# Mutating a nanobody against a nitrogen fixation protein

The starting design was a 112-residue nanobody with no reliably defined position on its target, a nitrogen fixation protein from Streptomycetaceae. All structures and binding effects here were computed, not measured.

Target sequence: MDEQENVAWCPSSKPDRPEAVVLGVHADSDGLSYLDTPVPAAEATVFLPVDVLPTKAIRFAAHCYAECAQRVGDDCGLVTKVARHAPSVEESSLPKCHLRPRCKWWQQTGIDACRRCPLVVHDVKVGDELTMRIANPNVAADEV

Starting nanobody: EVQLVESGGGLVQAGGSLRLSCVASGITSRLLFMAWYRQPPGNERDWVATIFVSRTKYADSVKGRFTVSRDNAKNTLYLQMNSLEPEDTATYYCWDISRKIWGQGTLVTVSS

Predicted starting complex, target first:
Amino acid sequence: MDEQENVAWCPSSKPDRPEAVVLGVHADSDGLSYLDTPVPAAEATVFLPVDVLPTKAIRFAAHCYAECAQRVGDDCGLVTKVARHAPSVEESSLPKCHLRPRCKWWQQTGIDACRRCPLVVHDVKVGDELTMRIANPNVAADEV
Amino acid sequence: EVQLVESGGGLVQAGGSLRLSCVASGITSRLLFMAWYRQPPGNERDWVATIFVSRTKYADSVKGRFTVSRDNAKNTLYLQMNSLEPEDTATYYCWDISRKIWGQGTLVTVSS
């Protein structure tokens, strides 16, 4: 009874954790297209072409865990940087998100995180300096 | 409640073409993660194709002959089948991967 209420979830995770689920799928111009219900990550990745890096095509969610490099005390340092510095989607309404009730980014930062979450695309290795500083766990939010 | 309804099946001669439709009702989001399967008479369902946003993947047996597309405004998934052969005879199903829902199927019969 207590396991699901006490675990916060990260909306930007890798697919390899046992609890990992699909949050949505990336489109070039649309940011993130959310799924209505969670799909286990393992079930979704079998349908990808073998040459597609899963995190480039799919946004995964998994548990927020104690040894996460982005952790600052009880907070997620990544979402602090995302909410403050990342580009925001232009839509006026907040998209439906099946993760939101248990999402650490929502719990910590609210709507500011959700307006930026669709545009967080981690696997742009040669991204601009801003993107790399936001993602770097050694860069504090006021150092971005 | 989400429902998937296939249509467009029928009898066609070898070498002919058909376009199947899969219309989704009761959905609140786009059809992003979908597949086509087929079940030949007396056999198990075989994977035909998957569409994942803008990316597609096809079984080797249909590559170059079948094309999947989607019209999000109509909540409809399509399967264009060209150069049909008798071994393409099957009941064709659409499958919503995220919702784990099958359609009811549409029969395609390809005659010699």

Numbering is sequential along each chain, with no antibody scheme. Each mutant was made from, and compared with, the best design so far, called the template. All mutations were in the nanobody.

## Phe52Leu, Val53Tyr and Arg55Asn

With these CDR2 mutations, the nanobody was predicted to bind more readily, and it became the template. A defined pose emerged, with Leu52 against the target's hydrophobic Val25 and Ile58. Tyr53 lay along target strand residues Val25 to Ala27 and hydrogen-bonded to Asp28, while Asn55 met the target's Leu48 and Pro49. Leucine plausibly suited its nonpolar surroundings, but no single mutation could be credited.

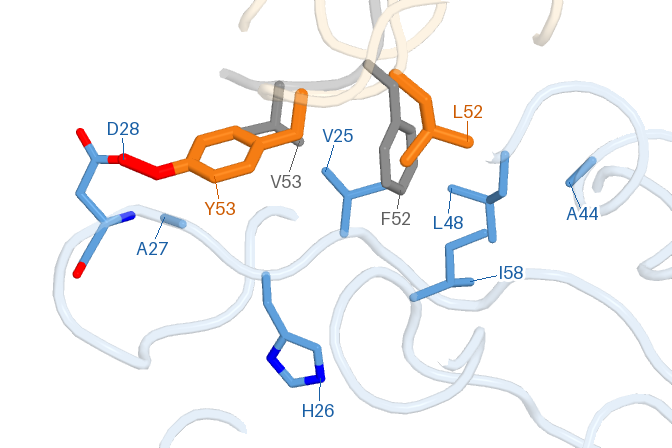
Phe52Leu and Val53Tyr, with old side chains gray, new ones orange and target residues, including Val25, Asp28 and Ile58, blue. These views use one predicted model apiece and draw its polar contacts as dashes; a bond that most other predictions lack is treated as absent in the text.

## Leu32Tyr and Ser98Gly

Against the template, predicted binding was far stronger, and both mutations were kept. In CDR1, Tyr32 retained leucine's contacts with target Val25 and Ser33, reached Ala27 and hydrogen-bonded to Asp30. In CDR3, Gly98 gave up serine's contact with target Leu35 but added a backbone-to-backbone hydrogen bond with Thr37, perhaps because glycine let the loop approach more closely.

Nearby, the nanobody's Arg99 settled against target Asp36, and its Lys100 gained hydrogen bonds to target Thr37 and the Pro38 backbone. Nanobody Ser29 lost its hydrogen bond to Asp36.

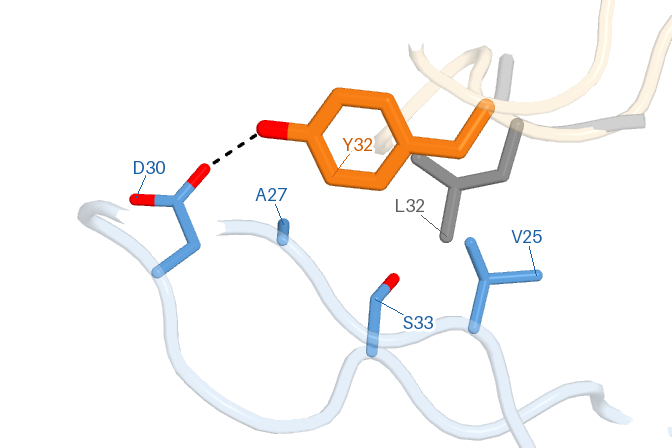
Leu32Tyr beside target Val25, Ala27, Asp30 and Ser33.

## Arg30Phe, Thr50His and Arg99Pro

This mutant was predicted to bind far worse and was dropped. Arg30 and Arg99 had formed salt bridges with target Asp30 and Asp36, respectively, and Thr50 had touched target Phe47. No dependable pose remained. Losing the charge pairs was a plausible cause, though the bulkier histidine could also have contributed.

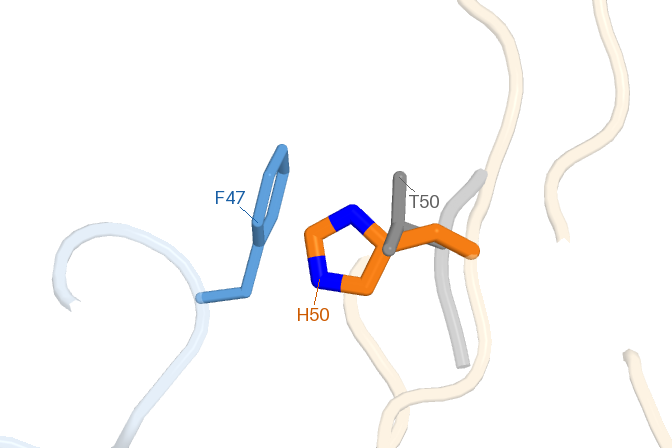
Thr50His overlaid on the template's pose, beside target Phe47.

## Phe33Asn and Asn55Leu

The consequence was greatly weakened predicted binding, so the template stood. Phe33 had occupied a hydrophobic patch of target Val25, Leu35, Ala44 and Phe47, which a small polar asparagine would probably cover poorly. The mutant could not be placed reliably, leaving it unclear how Leu55 suited target Leu48 and Pro49.

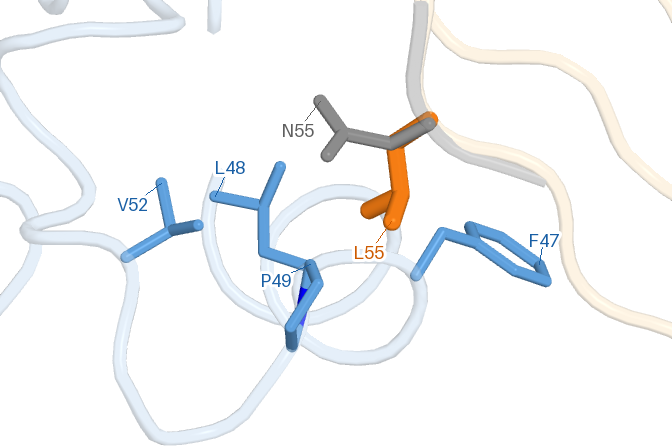
Asn55Leu overlaid on the template's pose, near target Phe47, Leu48, Pro49 and Val52.

## Tyr32Phe and Phe33Tyr

The computed effect on binding was strongly unfavorable, and the swap was discarded. It removed the hydroxyl that could bond to target Asp30 and added one at the hydrophobic patch around target Ala44 and Phe47. Either change might explain why the pose became uncertain.

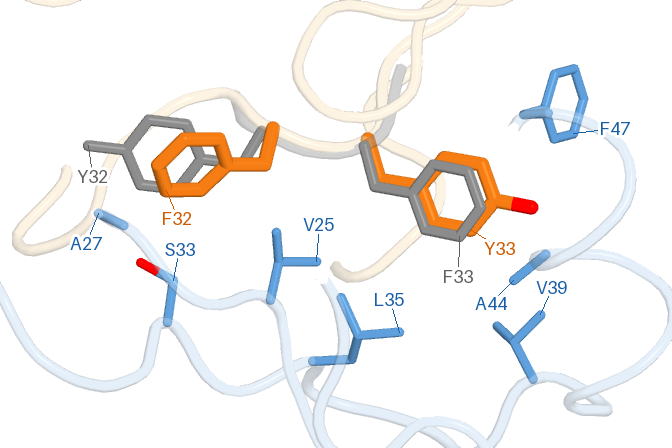
Tyr32Phe and Phe33Tyr among target residues including Val25, Ser33, Leu35 and Phe47.

## Thr50Pro and Leu52Pro

This mutant was expected to bind much more weakly than the template and was set aside. Thr50 had contacted target Phe47, and Leu52 target Val25, Leu48 and Ile58. No clear pose survived, possibly because proline, with its constrained backbone and missing amide hydrogen, distorted CDR2.

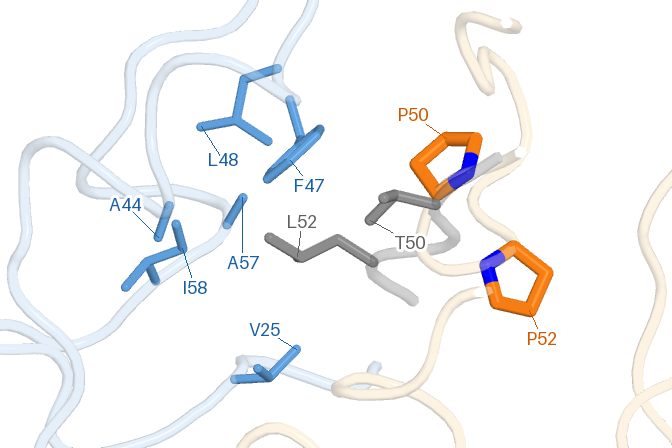
Thr50Pro and Leu52Pro overlaid on the template's pose, near target Val25, Phe47, Leu48 and Ile58.

## Phe33Lys, Leu52Lys and Tyr53Ile

With these mutations, the nanobody was predicted to bind far less readily, and none was kept. The lysines put charges where Phe33 and Leu52 had met hydrophobic target side chains, probably a costly burial. Isoleucine also removed the tyrosine that had bonded to the target's Asp28 backbone. The mutant had no settled pose.

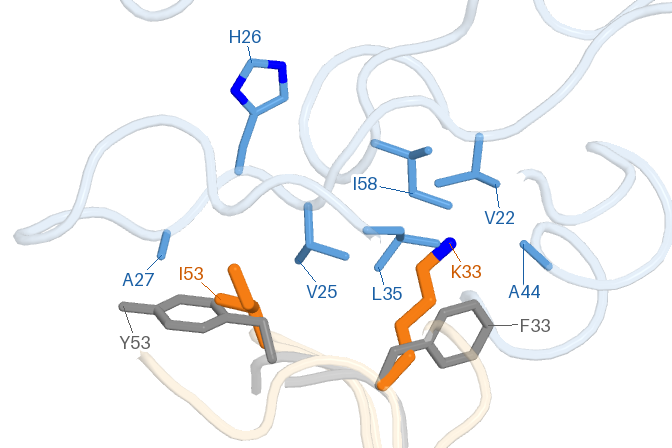
Phe33Lys and Tyr53Ile overlaid on the template's pose, near target Val25, Ala27, Leu35 and Ala44.

## Tyr53Gln and Lys100Pro

Relative to the template, which was retained, modelled binding was far weaker. Gln53 traded tyrosine's contacts with target Ala27 and Asp28 for His26 and Ala57, bonding to the His26 backbone. Pro100 touched target Val39 but lacked lysine's hydrogen bonds.

The nanobody shifted, and its Arg30 and Tyr32 both lost their hold on target Asp30. New packing, including nanobody Tyr37 against target Phe47, apparently did not compensate.

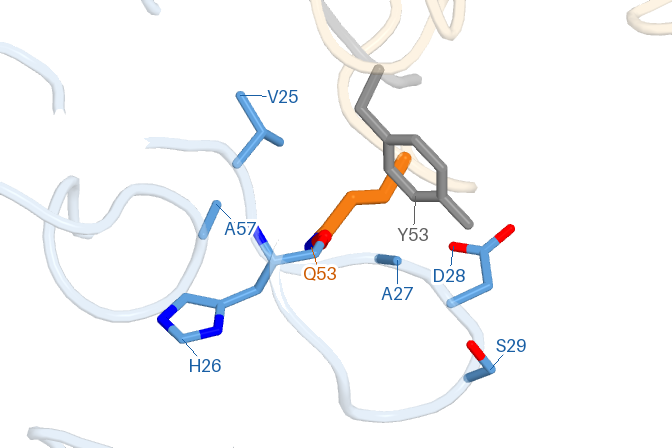
Tyr53Gln beside target His26, Ala27, Asp28 and Ala57.

## Arg30Glu, Tyr53Phe and Lys100Arg

Here the prediction was much worse binding, and the mutant was dropped. Glu30 replaced the salt-bridge partner of target Asp30 with a like charge, presumably repelling it. Phe53 lacked tyrosine's hydroxyl, and Arg100 may not have reproduced lysine's hydrogen bonds. There was no trustworthy pose in which to check these ideas.

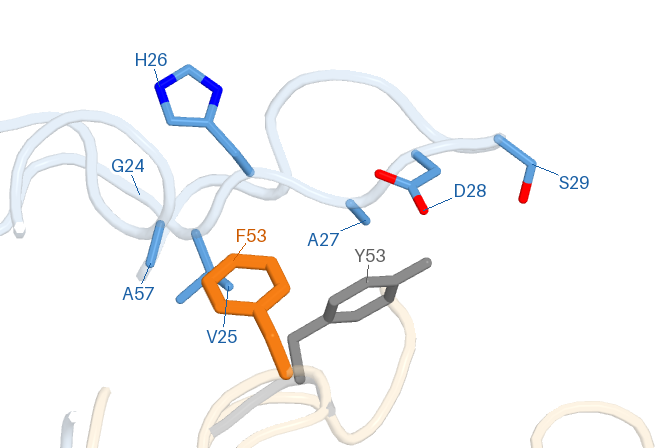
Tyr53Phe overlaid on the template's pose, near target Val25, His26, Ala27 and Asp28.

## Lys100Tyr

This mutation alone sharply weakened predicted binding and was rejected. Lys100 had hydrogen-bonded to target Thr37 and the Pro38 backbone, and with tyrosine the nanobody had no well-defined placement. A flexible chain ending in an amine probably reached those oxygens in a way a rigid ring could not.

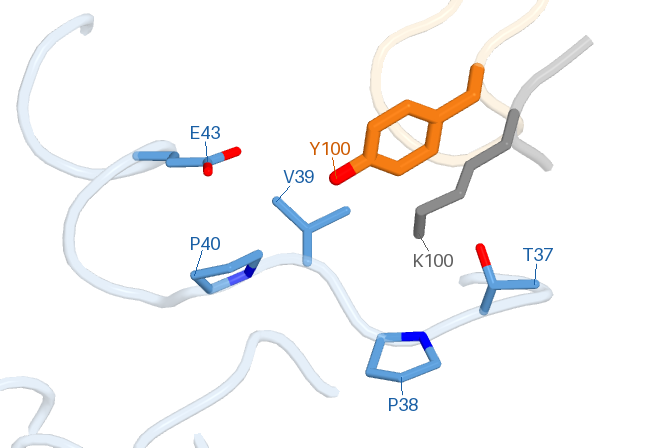
Lys100Tyr near target Thr37, Pro38, Val39 and Glu43.

## Tyr53Gln and Asn55Gly

The predicted effect was highly unfavorable, leaving the template unchanged. Glutamine removed the ring resting on target Ala27 and Asp28, and glycine removed the side chain touching target Leu48 and Pro49. Reduced packing or a floppier CDR2 might explain the loss of a reliable pose.

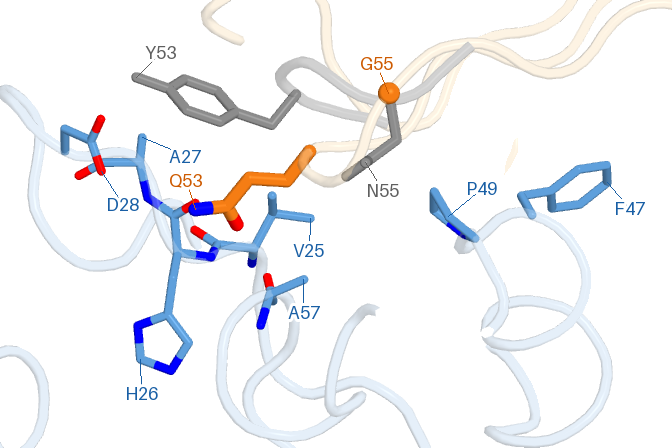
Tyr53Gln and Asn55Gly overlaid on the template's pose, near target Ala27, Asp28, Phe47 and Pro49.

## Ile97Tyr

This mutant was computed to bind more strongly than the template and replaced it. In CDR3, Ile97 had touched target Val39, whereas Tyr97 met Phe47 on a target helix. The gain probably came from bringing an aromatic ring against a phenylalanine that the nanobody already partly surrounded.

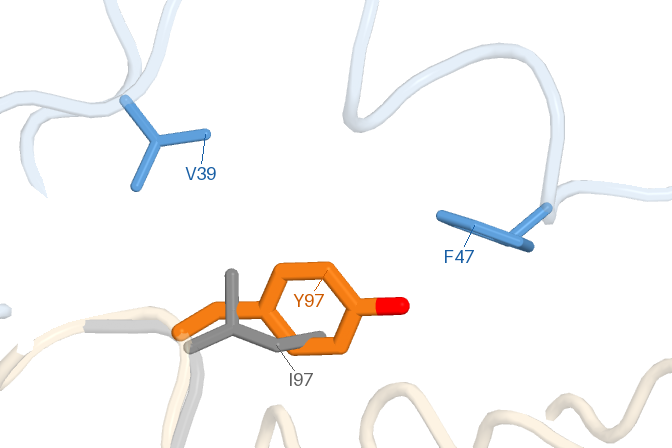
Ile97Tyr with target Val39 and Phe47.

## Thr50Val and Tyr97Ser

Carrying this pair, the nanobody was predicted to bind much less readily, so neither was kept. Both original residues had contacted target Phe47, and without them the pose was uncertain. Serine was probably too short to replace the ring, though losing threonine's hydroxyl may also have mattered.

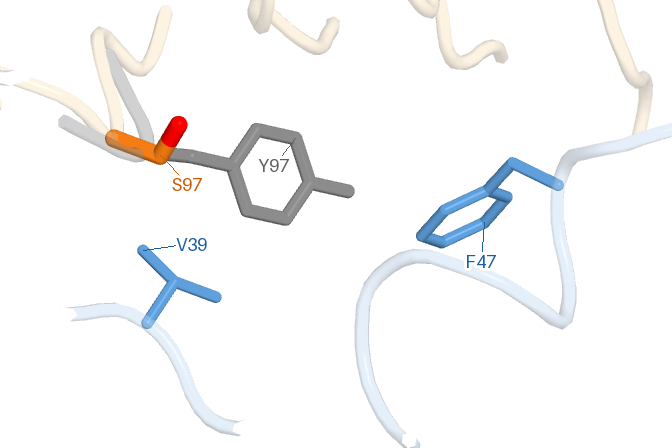
Tyr97Ser overlaid on the template's pose, with target Val39 and Phe47.

## Tyr32Leu, Leu52Phe and Asn55Arg

Compared with the template, these reversions to starting residues gave far weaker predicted binding and were discarded. In a shifted pose, Leu32 only grazed target His26, losing tyrosine's packing and its bond to Asp30. Phe52 kept target Ala44 and Ile58 but exchanged Val25 and Leu48 for Phe47. Arg55 also met Phe47, leaving target Leu48 and Pro49, and nanobody Lys57 lost its hydrogen bond to the target's Val46 backbone. Gathering more side chains around Phe47 was apparently not enough.

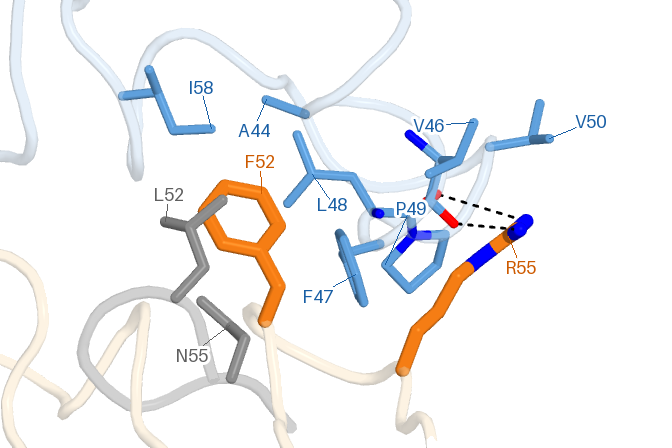
Leu52Phe and Asn55Arg near target Ala44, Phe47, Leu48, Pro49 and Ile58.

## Leu52Asp, Gly98Asp and Lys100Ser

This mutant was expected to bind far worse, and the template stayed. Asp52 brought charge to a position facing target Val25, Ala44, Leu48 and Ile58. Asp98 added a side chain where glycine had bonded to target Thr37, and Ser100 was probably too short to reach lysine's partners. Any of these could explain the absence of a convincing pose.

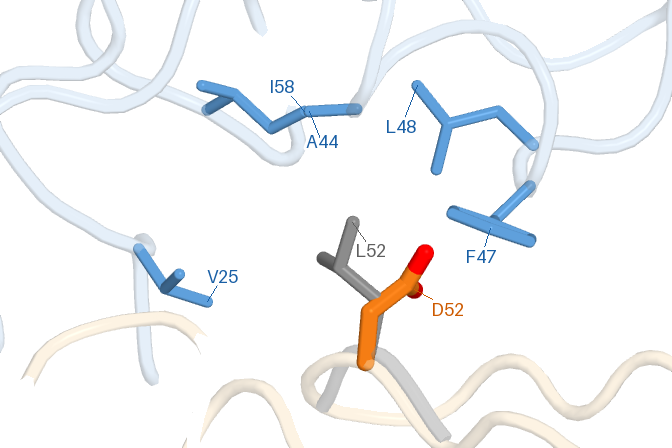
Leu52Asp overlaid on the template's pose, among target Val25, Ala44, Leu48 and Ile58.

## The final design and what the target wants

The best design carried Leu32Tyr, Phe52Leu, Val53Tyr, Arg55Asn, Ile97Tyr and Ser98Gly. It was predicted to bind far better than the start, with a confidently modelled interface.

Final nanobody: EVQLVESGGGLVQAGGSLRLSCVASGITSRLYFMAWYRQPPGNERDWVATILYSNTKYADSVKGRFTVSRDNAKNTLYLQMNSLEPEDTATYYCWDYGRKIWGQGTLVTVSS

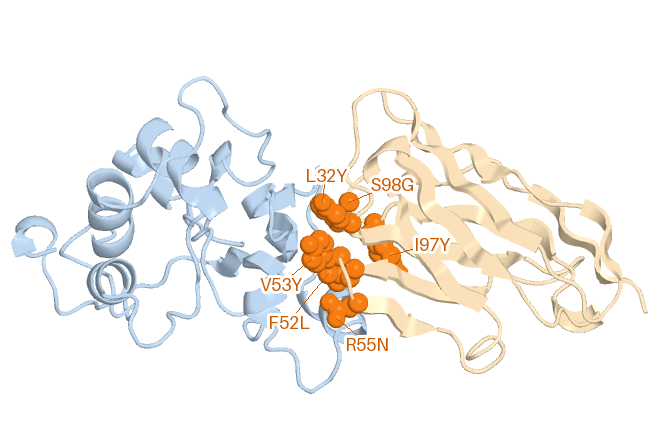
The final complex, with the target pale blue, the nanobody pale orange and side chains that differ from the start as orange spheres.

The predictions favored a hydrophobic center. The nanobody's Phe33, Trp47, Thr50, Lys57 and Tyr97 gathered around target Phe47, with tyrosine preferred to isoleucine at 97. Its aliphatic Leu52 covered target Val25, Ala44, Leu48 and Ile58. Tyrosines at 32 and 53 rested on the target strand at Ala27, and a compact, neutral Asn55 met target Leu48 and Pro49.

Around that center, they favored polar anchors: arginines at 30 and 99 for target Asp30 and Asp36, the Tyr32 hydroxyl for target Asp30, glycine at 98 for backbone bonding to target Thr37, and lysine at 100 for target Thr37 and Pro38.

They disfavored polar or charged replacements at nanobody positions 33 and 52, prolines at contact positions, trimming the contacting tyrosines and removing the anchors. Among these losses only Lys100Tyr was tested alone, so the other cautions are inferences from combined mutations.